The target is a GyrI-like domain-containing protein from an unclassified Paenibacillus.

Target sequence: MTDSIQPAADPFRRVLRPEIHIVGIEFQAPFTAVYMAKVMIPRLWSELERRRHEIVRQKQAGNSTGVTLSRSKIYRYVAGVEVSHLHEIPQGMVGLTLPACEYAVYTHQGGSDRAETDQTFLWLAEKLRQRGLEPNMTAYSLESRHSGDAQSMDIYIPLLDNAAEGVSP

Starting antibody Fv, numbered sequentially along its heavy (H:) and light (L:) chains: VH: EVQLVESGGGLVQPGGSLRLSCAASGYTFSDYNYNWVRQAPGKGLEWVGWIDADTGDTTYAADFKRRFTFSLDTSKSTAYLQMNSLRAEDTAVYYCAKNKVIKIIGYGFIDVWGQGTLVTVSS VL: DIQLTQSPSSLSASVGDRVTITCSASQDIDFLLNWYQQKPGKAPKVLIYFAAFLQSGVPSRFSGSGSGTDFTLTISSLQPEDFATYYCQQSYSEVWTFGQGTKVEIK

In silico complex, binder last:
Amino acid sequence: MTDSIQPAADPFRRVLRPEIHIVGIEFQAPFTAVYMAKVMIPRLWSELERRRHEIVRQKQAGNSTGVTLSRSKIYRYVAGVEVSHLHEIPQGMVGLTLPACEYAVYTHQGGSDRAETDQTFLWLAEKLRQRGLEPNMTAYSLESRHSGDAQSMDIYIPLLDNAAEGVSP
Amino acid sequence: EVQLVESGGGLVQPGGSLRLSCAASGYTFSDYNYNWVRQAPGKGLEWVGWIDADTGDTTYAADFKRRFTFSLDTSKSTAYLQMNSLRAEDTAVYYCAKNKVIKIIGYGFIDVWGQGTLVTVSS
Amino acid sequence: DIQLTQSPSSLSASVGDRVTITCSASQDIDFLLNWYQQKPGKAPKVLIYFAAFLQSGVPSRFSGSGSGTDFTLTISSLQPEDFATYYCQQSYSEVWTFGQGTKVEIK
Repeated sequence: MTDSIQPAADPFRRVLRPEIHIVGIEFQAPFTAVYMAKVMIPRLWSELERRRHEIVRQKQAGNSTGVTLSRSKIYRYVAGVEVSHLHEIPQGMVGLTLPACEYAVYTHQGGSDRAETDQTFLWLAEKLRQRGLEPNMTAYSLESRHSGDAQSMDIYIPLLDNAAEGVSP
Repeated sequence: EVQLVESGGGLVQPGGSLRLSCAASGYTFSDYNYNWVRQAPGKGLEWVGWIDADTGDTTYAADFKRRFTFSLDTSKSTAYLQMNSLRAEDTAVYYCAKNKVIKIIGYGFIDVWGQGTLVTVSS
Repeated sequence: DIQLTQSPSSLSASVGDRVTITCSASQDIDFLLNWYQQKPGKAPKVLIYFAAFLQSGVPSRFSGSGSGTDFTLTISSLQPEDFATYYCQQSYSEVWTFGQGTKVEIK
């Protein structure tokens, strides 16, 4: 590459988010059974919509936040809403507190089909690696949909803190 | 570096038993699932199943569920394949292989293979 | 079980040729198809995961595409070291399966 060629602009933006609280309905499976997520995630969202009114202290009424966490050998997905603080959790729901973190954010245009969403996560992760940025695979990934916007969703991939990783040459 | 080394293959009579070993090194053994895949001479790859090295959970392809058993010795970073009631059609190279999971979506693929160990079942 | 059918079963091609191998699944498996290369006398190794993602260290002449039931592995300019058998494999279901393989011979 010569000096006259500029790299393309990043297809994503970087956003620092404070600590986040989520209340929602959970699906967990070992990685050997993650194929069930395609069936279960739509069911979680349907149930959340029926029970949304039970969740107190919602930060933005009607907004939705999906959370993916993979720890050890467990796939975990929570269909939920962001709340201002964890309070009385409805029966059959969970509360999560996500640490303050920098994210790469990409606006996914299209429906919430699980396969398309997963492909967008994979694509964004590859773009981050091409820019020398590493996803923080021990933190939560997010997918956020705003009330009234059925055709787009923000995809959040947590980034590693460069200071925390900078101990290697 | 990640390495898998199979051992325990050899000649066995029909109806006999054999235990294969898969010794893992270069990473934390309990972090992965270990697949067994076999290949009969001149034939394609056939998935036998896997074991979760942390939980001991197993999944077998239907043809093997009754005669083959997976197990672990975590103190030795080793996965085992116990084969019983062996038949001539079980003659194959047996590979162990670990999967890599792309945690952001939860799906995986096989990323590291051992070099295989030959099992020959003949009278 | 999900059946994977590769086409062709074997082929011969010259160095520099573009080679295309297909894999058809008996049901929709989204993008969850992987490609492996096996050279004679060696263990398989992964080339492409999840239909289109190139494994680290694999030459860029290899590429993959497809979704649903129909998938393609392409070698844009065949090299002598590409003599091997190629297998597709699905990781969509609880039970994993391989295609029957495609043997590529260099003329």

All structures, and all verdicts on whether a mutation helps, harms or preserves binding, come from computation rather than measurement.

Round 1 tests H:D52→S/H:I104→V, and computed binding falls sharply. In the starting design, H:D52 in CDR-H2 forms a salt bridge with target K73, while H:I104 in CDR-H3 lies against target F121 and I157. The variant cannot be placed reliably. Losing a charge and shortening a hydrophobic side chain could each contribute, and the starting sequence remains the working design.

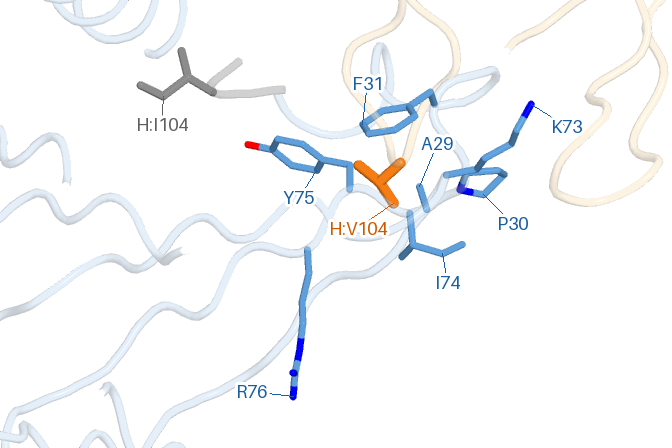
H:I104→V overlaid on the earlier pose, with the old side chain gray, the new one orange and target residues, including F31, K73 and Y75, blue. Each close-up shows one of several predicted models, with close polar atoms joined by dashes; some don't hold up in repeat predictions, and the text doesn't count them.

In round 2, H:Y107→S is predicted to destabilize the complex severely. This CDR-H3 tyrosine rests on the target's helical residues V34 and Y35, and no dependable pose emerges without it. Serine keeps a hydroxyl but lacks the ring, which suggests that the broad aromatic surface is what matters.

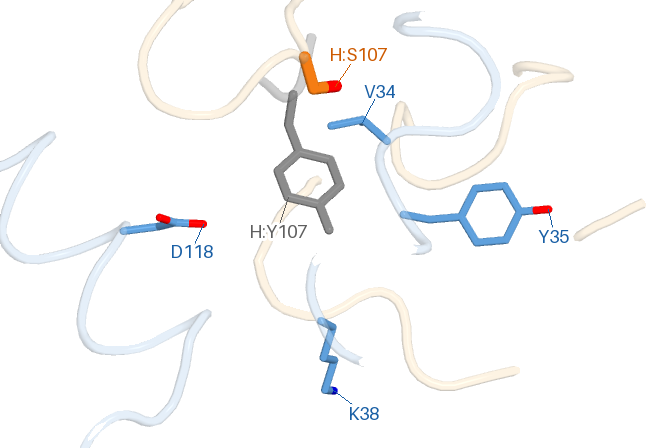
H:Y107→S with target V34, Y35, K38 and D118.

Round 3, H:I105→L/H:Y107→T, gives what is expected to be a much weaker binder. H:I105 normally contacts target D118 and L122, but the variant's position is uncertain. Removing the H:Y107 ring again could account for the result, so the effect of leucine remains unknown.

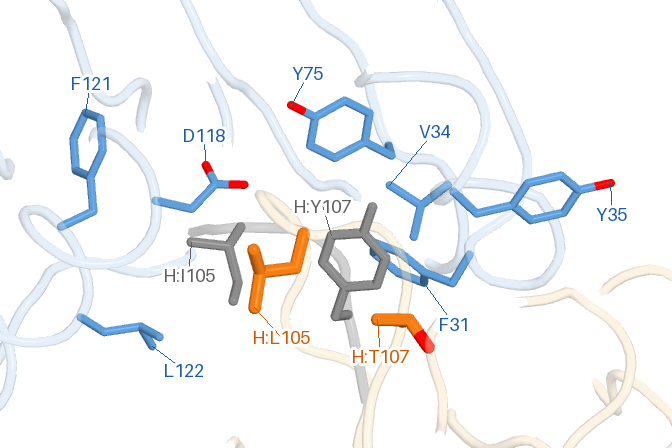
H:I105→L/H:Y107→T overlaid on the earlier pose, with target V34, Y35, D118 and L122.

With L:F53→W/L:S93→G in round 4, computed binding goes up. The CDR-L2 phenylalanine reaches only target L122, whereas tryptophan also covers W123 and E126 on the same helix. Position L:93 in CDR-L3 merely grazes target Y35 before and after. The larger ring is the likelier source of the gain, although it is not tested alone. Both mutations enter the working design.

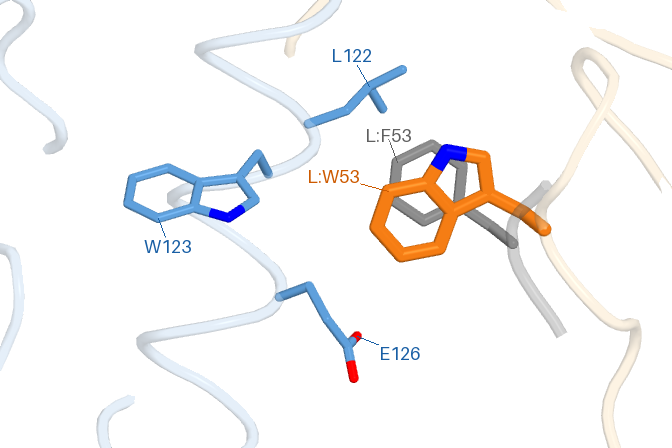
L:F53→W with target L122, W123 and E126.

Round 5 introduces H:K103→E/L:W53→Y and leaves computed binding about level. Glutamate preserves the backbone hydrogen bond from H:103 to target S70, and its packing moves from S70 to F31. Tyrosine retains target L122 and E126 but loses W123. A backbone bond needs no particular side chain, which may explain why the charge reversal is tolerated, though the two mutations could also offset each other. Neither is kept.

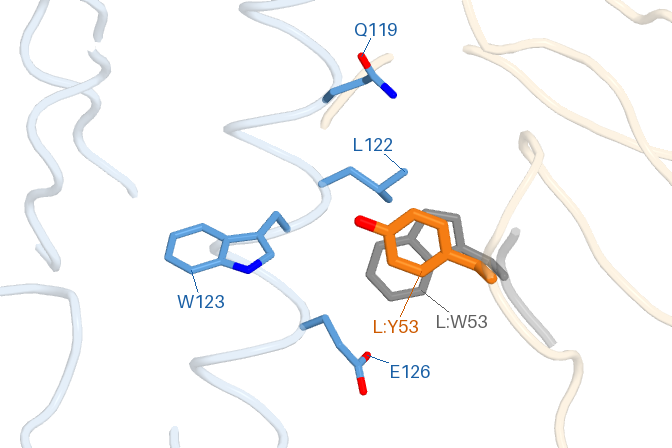
L:W53→Y with target Q119, L122, W123 and E126.

In round 6, H:D57→L/L:F50→H is predicted to destabilize the complex strongly. In the working design, H:D57 of CDR-H2 only brushes target P30 and T32, and L:F50 of CDR-L2 is in marginal contact with target L122. The variant has no trustworthy pose, and such light contacts do not explain the size of the loss.

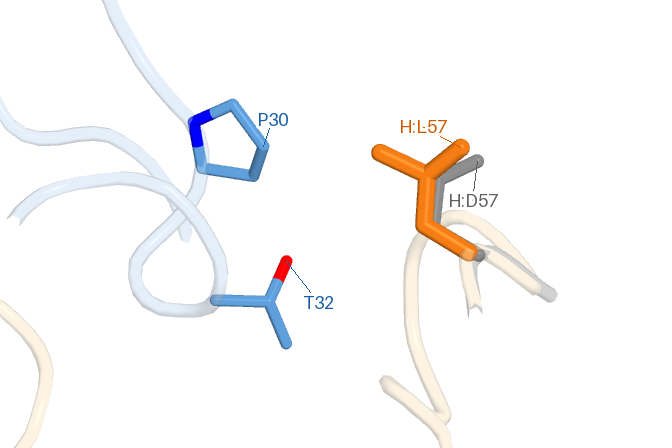
H:D57→L overlaid on the earlier pose, with target P30 and T32.

Round 7 pairs H:I104→F/L:F31→L, and computed binding drops steeply. H:I104 occupies the hydrophobic site at target F121 and I157, while L:F31 in CDR-L1 spreads across target A115, D118, Q119 and L122. The new contacts cannot be modelled reliably. Phenylalanine may crowd the first site, or leucine may cover too little of the helix.

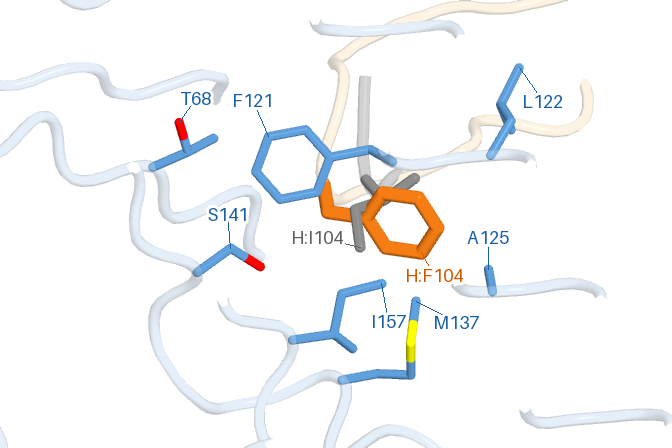
H:I104→F with target F121, L122, M137, S141 and I157.

H:N33→D, in round 8, is predicted to stabilize the complex. This CDR-H1 residue keeps its packing against target T32 and gains a salt bridge to K73. Aspartate is close to asparagine in shape, so the benefit probably comes from adding negative charge beside a lysine already paired with H:D52. The mutation joins the working design.

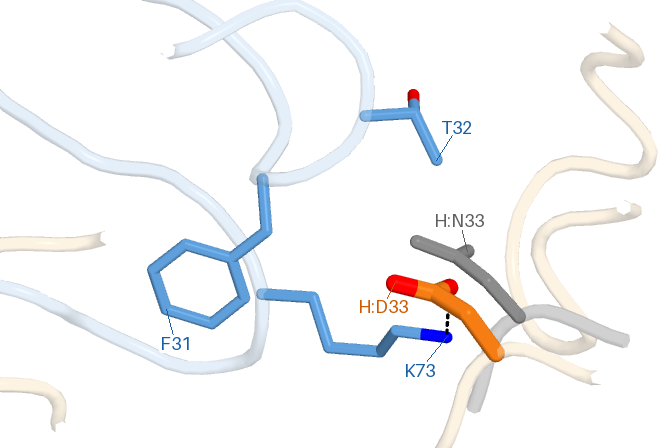
H:N33→D with target F31, T32 and K73.

After H:D54→W/H:I104→G in round 9, the Fv is expected to be a far weaker binder. H:54 in CDR-H2 leaves target K73 for R71 and T138. Glycine gives up the isoleucine's packing on target F121, S141 and I157, making a backbone hydrogen bond to S70 instead. The pose shifts, breaking the bonds from H:Y32 and H:D52 to K73 and the contact of H:W50 with target T32. New contacts with target S70, S72 and P135 apparently fail to compensate.

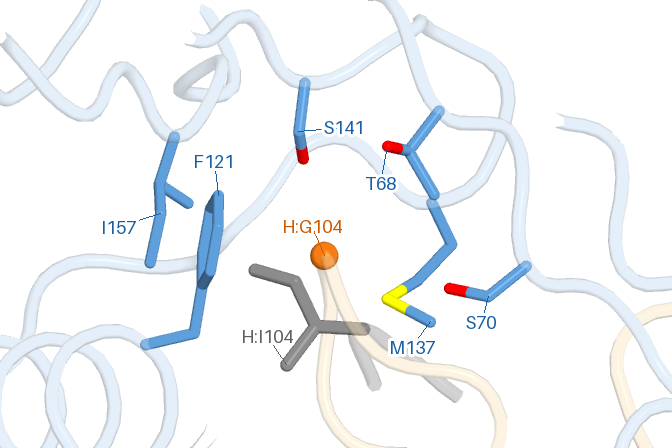
H:I104→G with target S70, F121, S141 and I157.

Round 10 applies H:I102→T/L:G93→A, with a large fall in computed binding. H:I102 in CDR-H3 lies against target L122, and L:G93 scarcely reaches target Y35. No convincing pose is found for the variant. Threonine may be too polar beside the leucine, or alanine may restrict the CDR-L3 backbone.

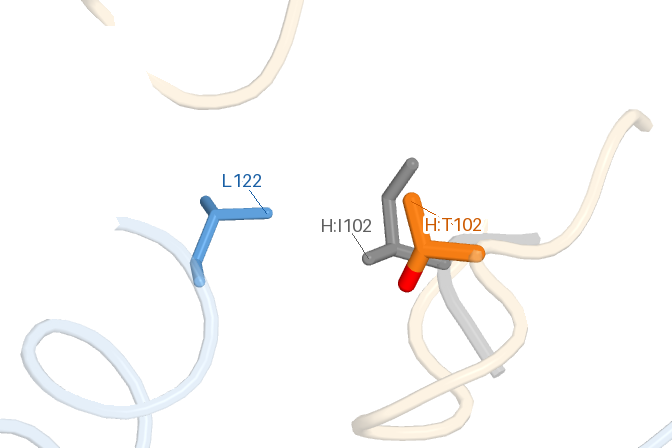
H:I102→T with target L122.

In round 11, H:I104→H/L:E94→F is predicted to destabilize the complex greatly. Histidine touches target M137 and hydrogen-bonds to S141, but loses F121 and I157. In CDR-L3, phenylalanine still lies against target Y35 but cannot make the glutamate's hydrogen bond to it. Each position thus seems to receive the wrong kind of side chain, and added contacts elsewhere with target K38, Q119 and M137 do not rescue the variant.

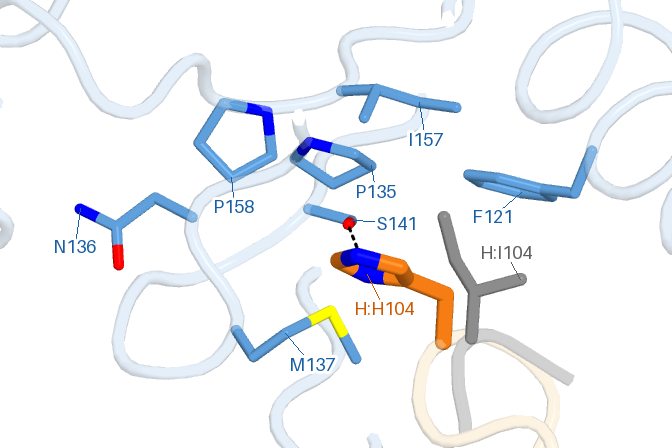
H:I104→H with target F121, M137, S141 and I157.

Round 12 tests L:E94→V alone, and computed binding goes down steeply. Valine maintains packing on target Y35 without the hydrogen bond. L:Y92 also stops packing on target K38, while L:D28 gains a salt bridge to that lysine and H:D52 and H:Y107 add packing. As with phenylalanine, nonpolar contact with Y35 appears to be a poor substitute for a carboxylate that accepts its hydrogen bond.

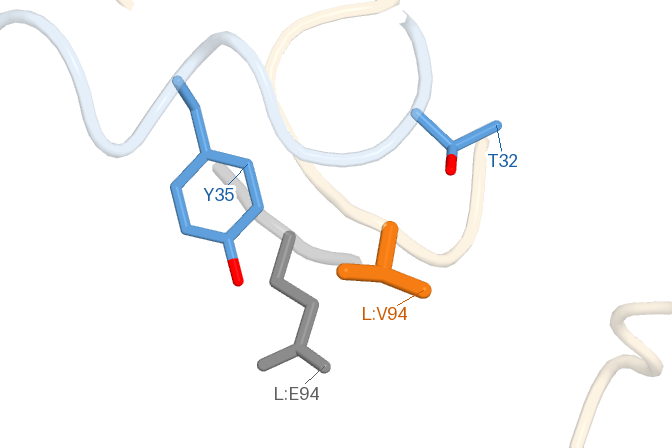
L:E94→V with target T32 and Y35.

The round 13 variant, H:G106→V/L:Y92→R, is expected to be a weaker binder. Valine in CDR-H3 presses on target F31, V34 and Y75, which glycine hardly reaches. Arginine in CDR-L3 still packs on target K38, but replaces the tyrosine's backbone hydrogen bond to it with a bond to the Y35 backbone, and brings positive charge near the lysine. Despite some gains, including a salt bridge from L:D28 to K38, the contacts of H:Y32 and H:I102 are lost, as is packing by H:K103. Charge repulsion and crowding of CDR-H3 are both plausible causes.

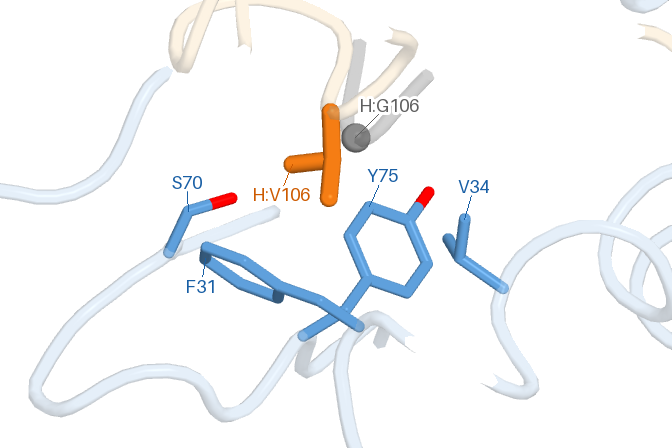
H:G106→V with target F31, V34, S70 and Y75.

For H:Y107→D/L:E94→I in round 14, computed binding is far lower. The mutations remove the ring that covers target V34 and the carboxylate that bonds to Y35, and the pose is left unresolved. This agrees with the earlier single mutations at both positions.

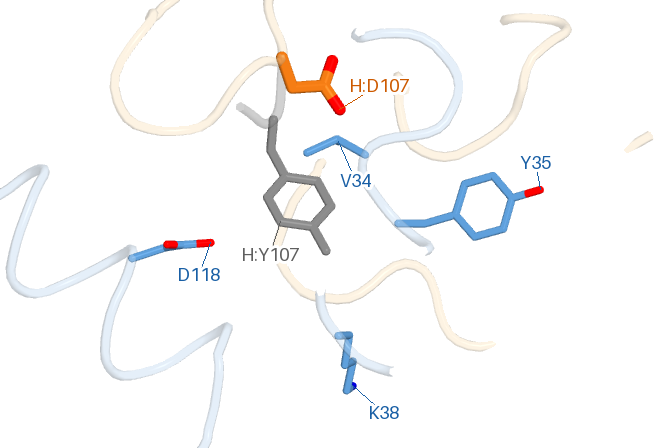
H:Y107→D with target V34, Y35, K38 and D118.

Round 15 combines H:I104→V/L:D30→L and is predicted to destabilize the complex substantially. Valine keeps target F121 and picks up M137, but no longer reaches S141 or I157. Leucine in CDR-L1 contacts target K38 as well as A115, while L:Y92 loses its packing on K38. A less well filled hydrophobic site or the removal of an acid near the lysine may be responsible.

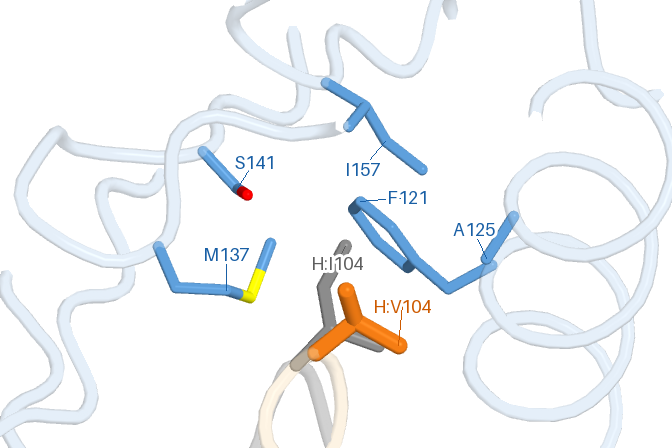
H:I104→V with target F121, M137, S141 and I157.

With H:K103→L/H:G108→P in round 16, the Fv is expected to be a stronger binder. Leucine preserves the packing and backbone hydrogen bond to target S70 and adds contact with F31. Proline lightly touches target F31 and V34, where glycine had no stable contact. Elsewhere, H:D52 gains a hydrogen bond to target T32 and H:I104 reaches M137, while H:I102 leaves L122. Leucine may suit the aromatic neighbor and proline may stiffen CDR-H3, but their contributions are not separated. Both are kept.

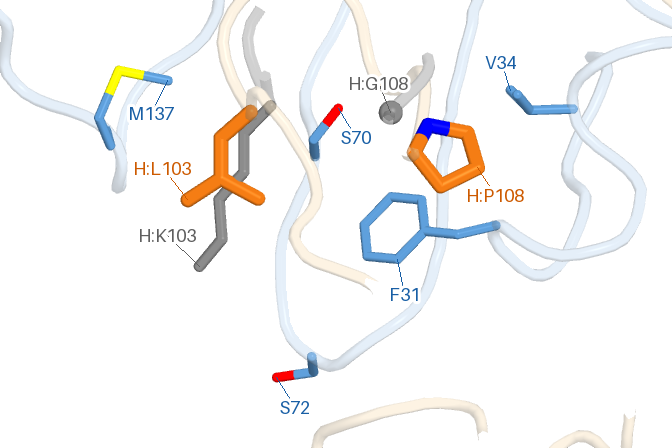
H:K103→L/H:G108→P with target F31, V34 and S70.

This working design is the best overall. It carries H:N33→D/H:K103→L/H:G108→P/L:F53→W/L:S93→G, has a confidently modelled interface and is expected to be a far stronger binder than the starting Fv.

Final sequence: VH: EVQLVESGGGLVQPGGSLRLSCAASGYTFSDYDYNWVRQAPGKGLEWVGWIDADTGDTTYAADFKRRFTFSLDTSKSTAYLQMNSLRAEDTAVYYCAKNKVILIIGYPFIDVWGQGTLVTVSS VL: DIQLTQSPSSLSASVGDRVTITCSASQDIDFLLNWYQQKPGKAPKVLIYFAAWLQSGVPSRFSGSGSGTDFTLTISSLQPEDFATYYCQQSYGEVWTFGQGTKVEIK

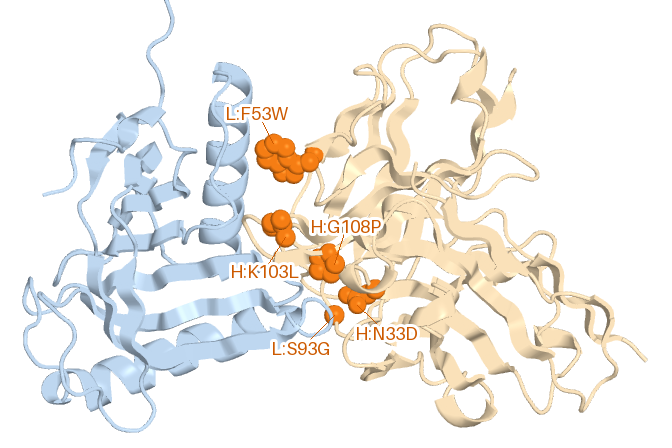
The final complex, with the target pale blue, the binder pale orange and side chains that differ from the start as orange spheres.

The predictions favor a binder that combines specific polar contacts with well-fitted hydrophobic ones. Single mutations give the clearest evidence, supporting aspartate at H:33 beside target K73, an aromatic ring at H:107 over V34, and glutamate at L:94 to hydrogen-bond with Y35. H:D52 and H:D54 complete the acidic group around K73.

Paired mutations and modelled contacts suggest the rest. The target site formed by F121, M137 and I157 appears to prefer isoleucine at H:104, since every replacement fares much worse, although always alongside a second mutation. The helical face around target L122 suits large nonpolar side chains, supplied by H:I105, L:F31 and L:W53. Near target F31, the favored arrangement is leucine at H:103, with its backbone bond to S70 intact, together with proline at H:108.

The predictions argue against small polar residues at H:107 and nonpolar ones at L:94. More tentatively, they disfavor removing acids near target K73 or K38, adding positive charge at L:92, and enlarging H:G106. Additional contacts offer little when they come at the expense of these interactions.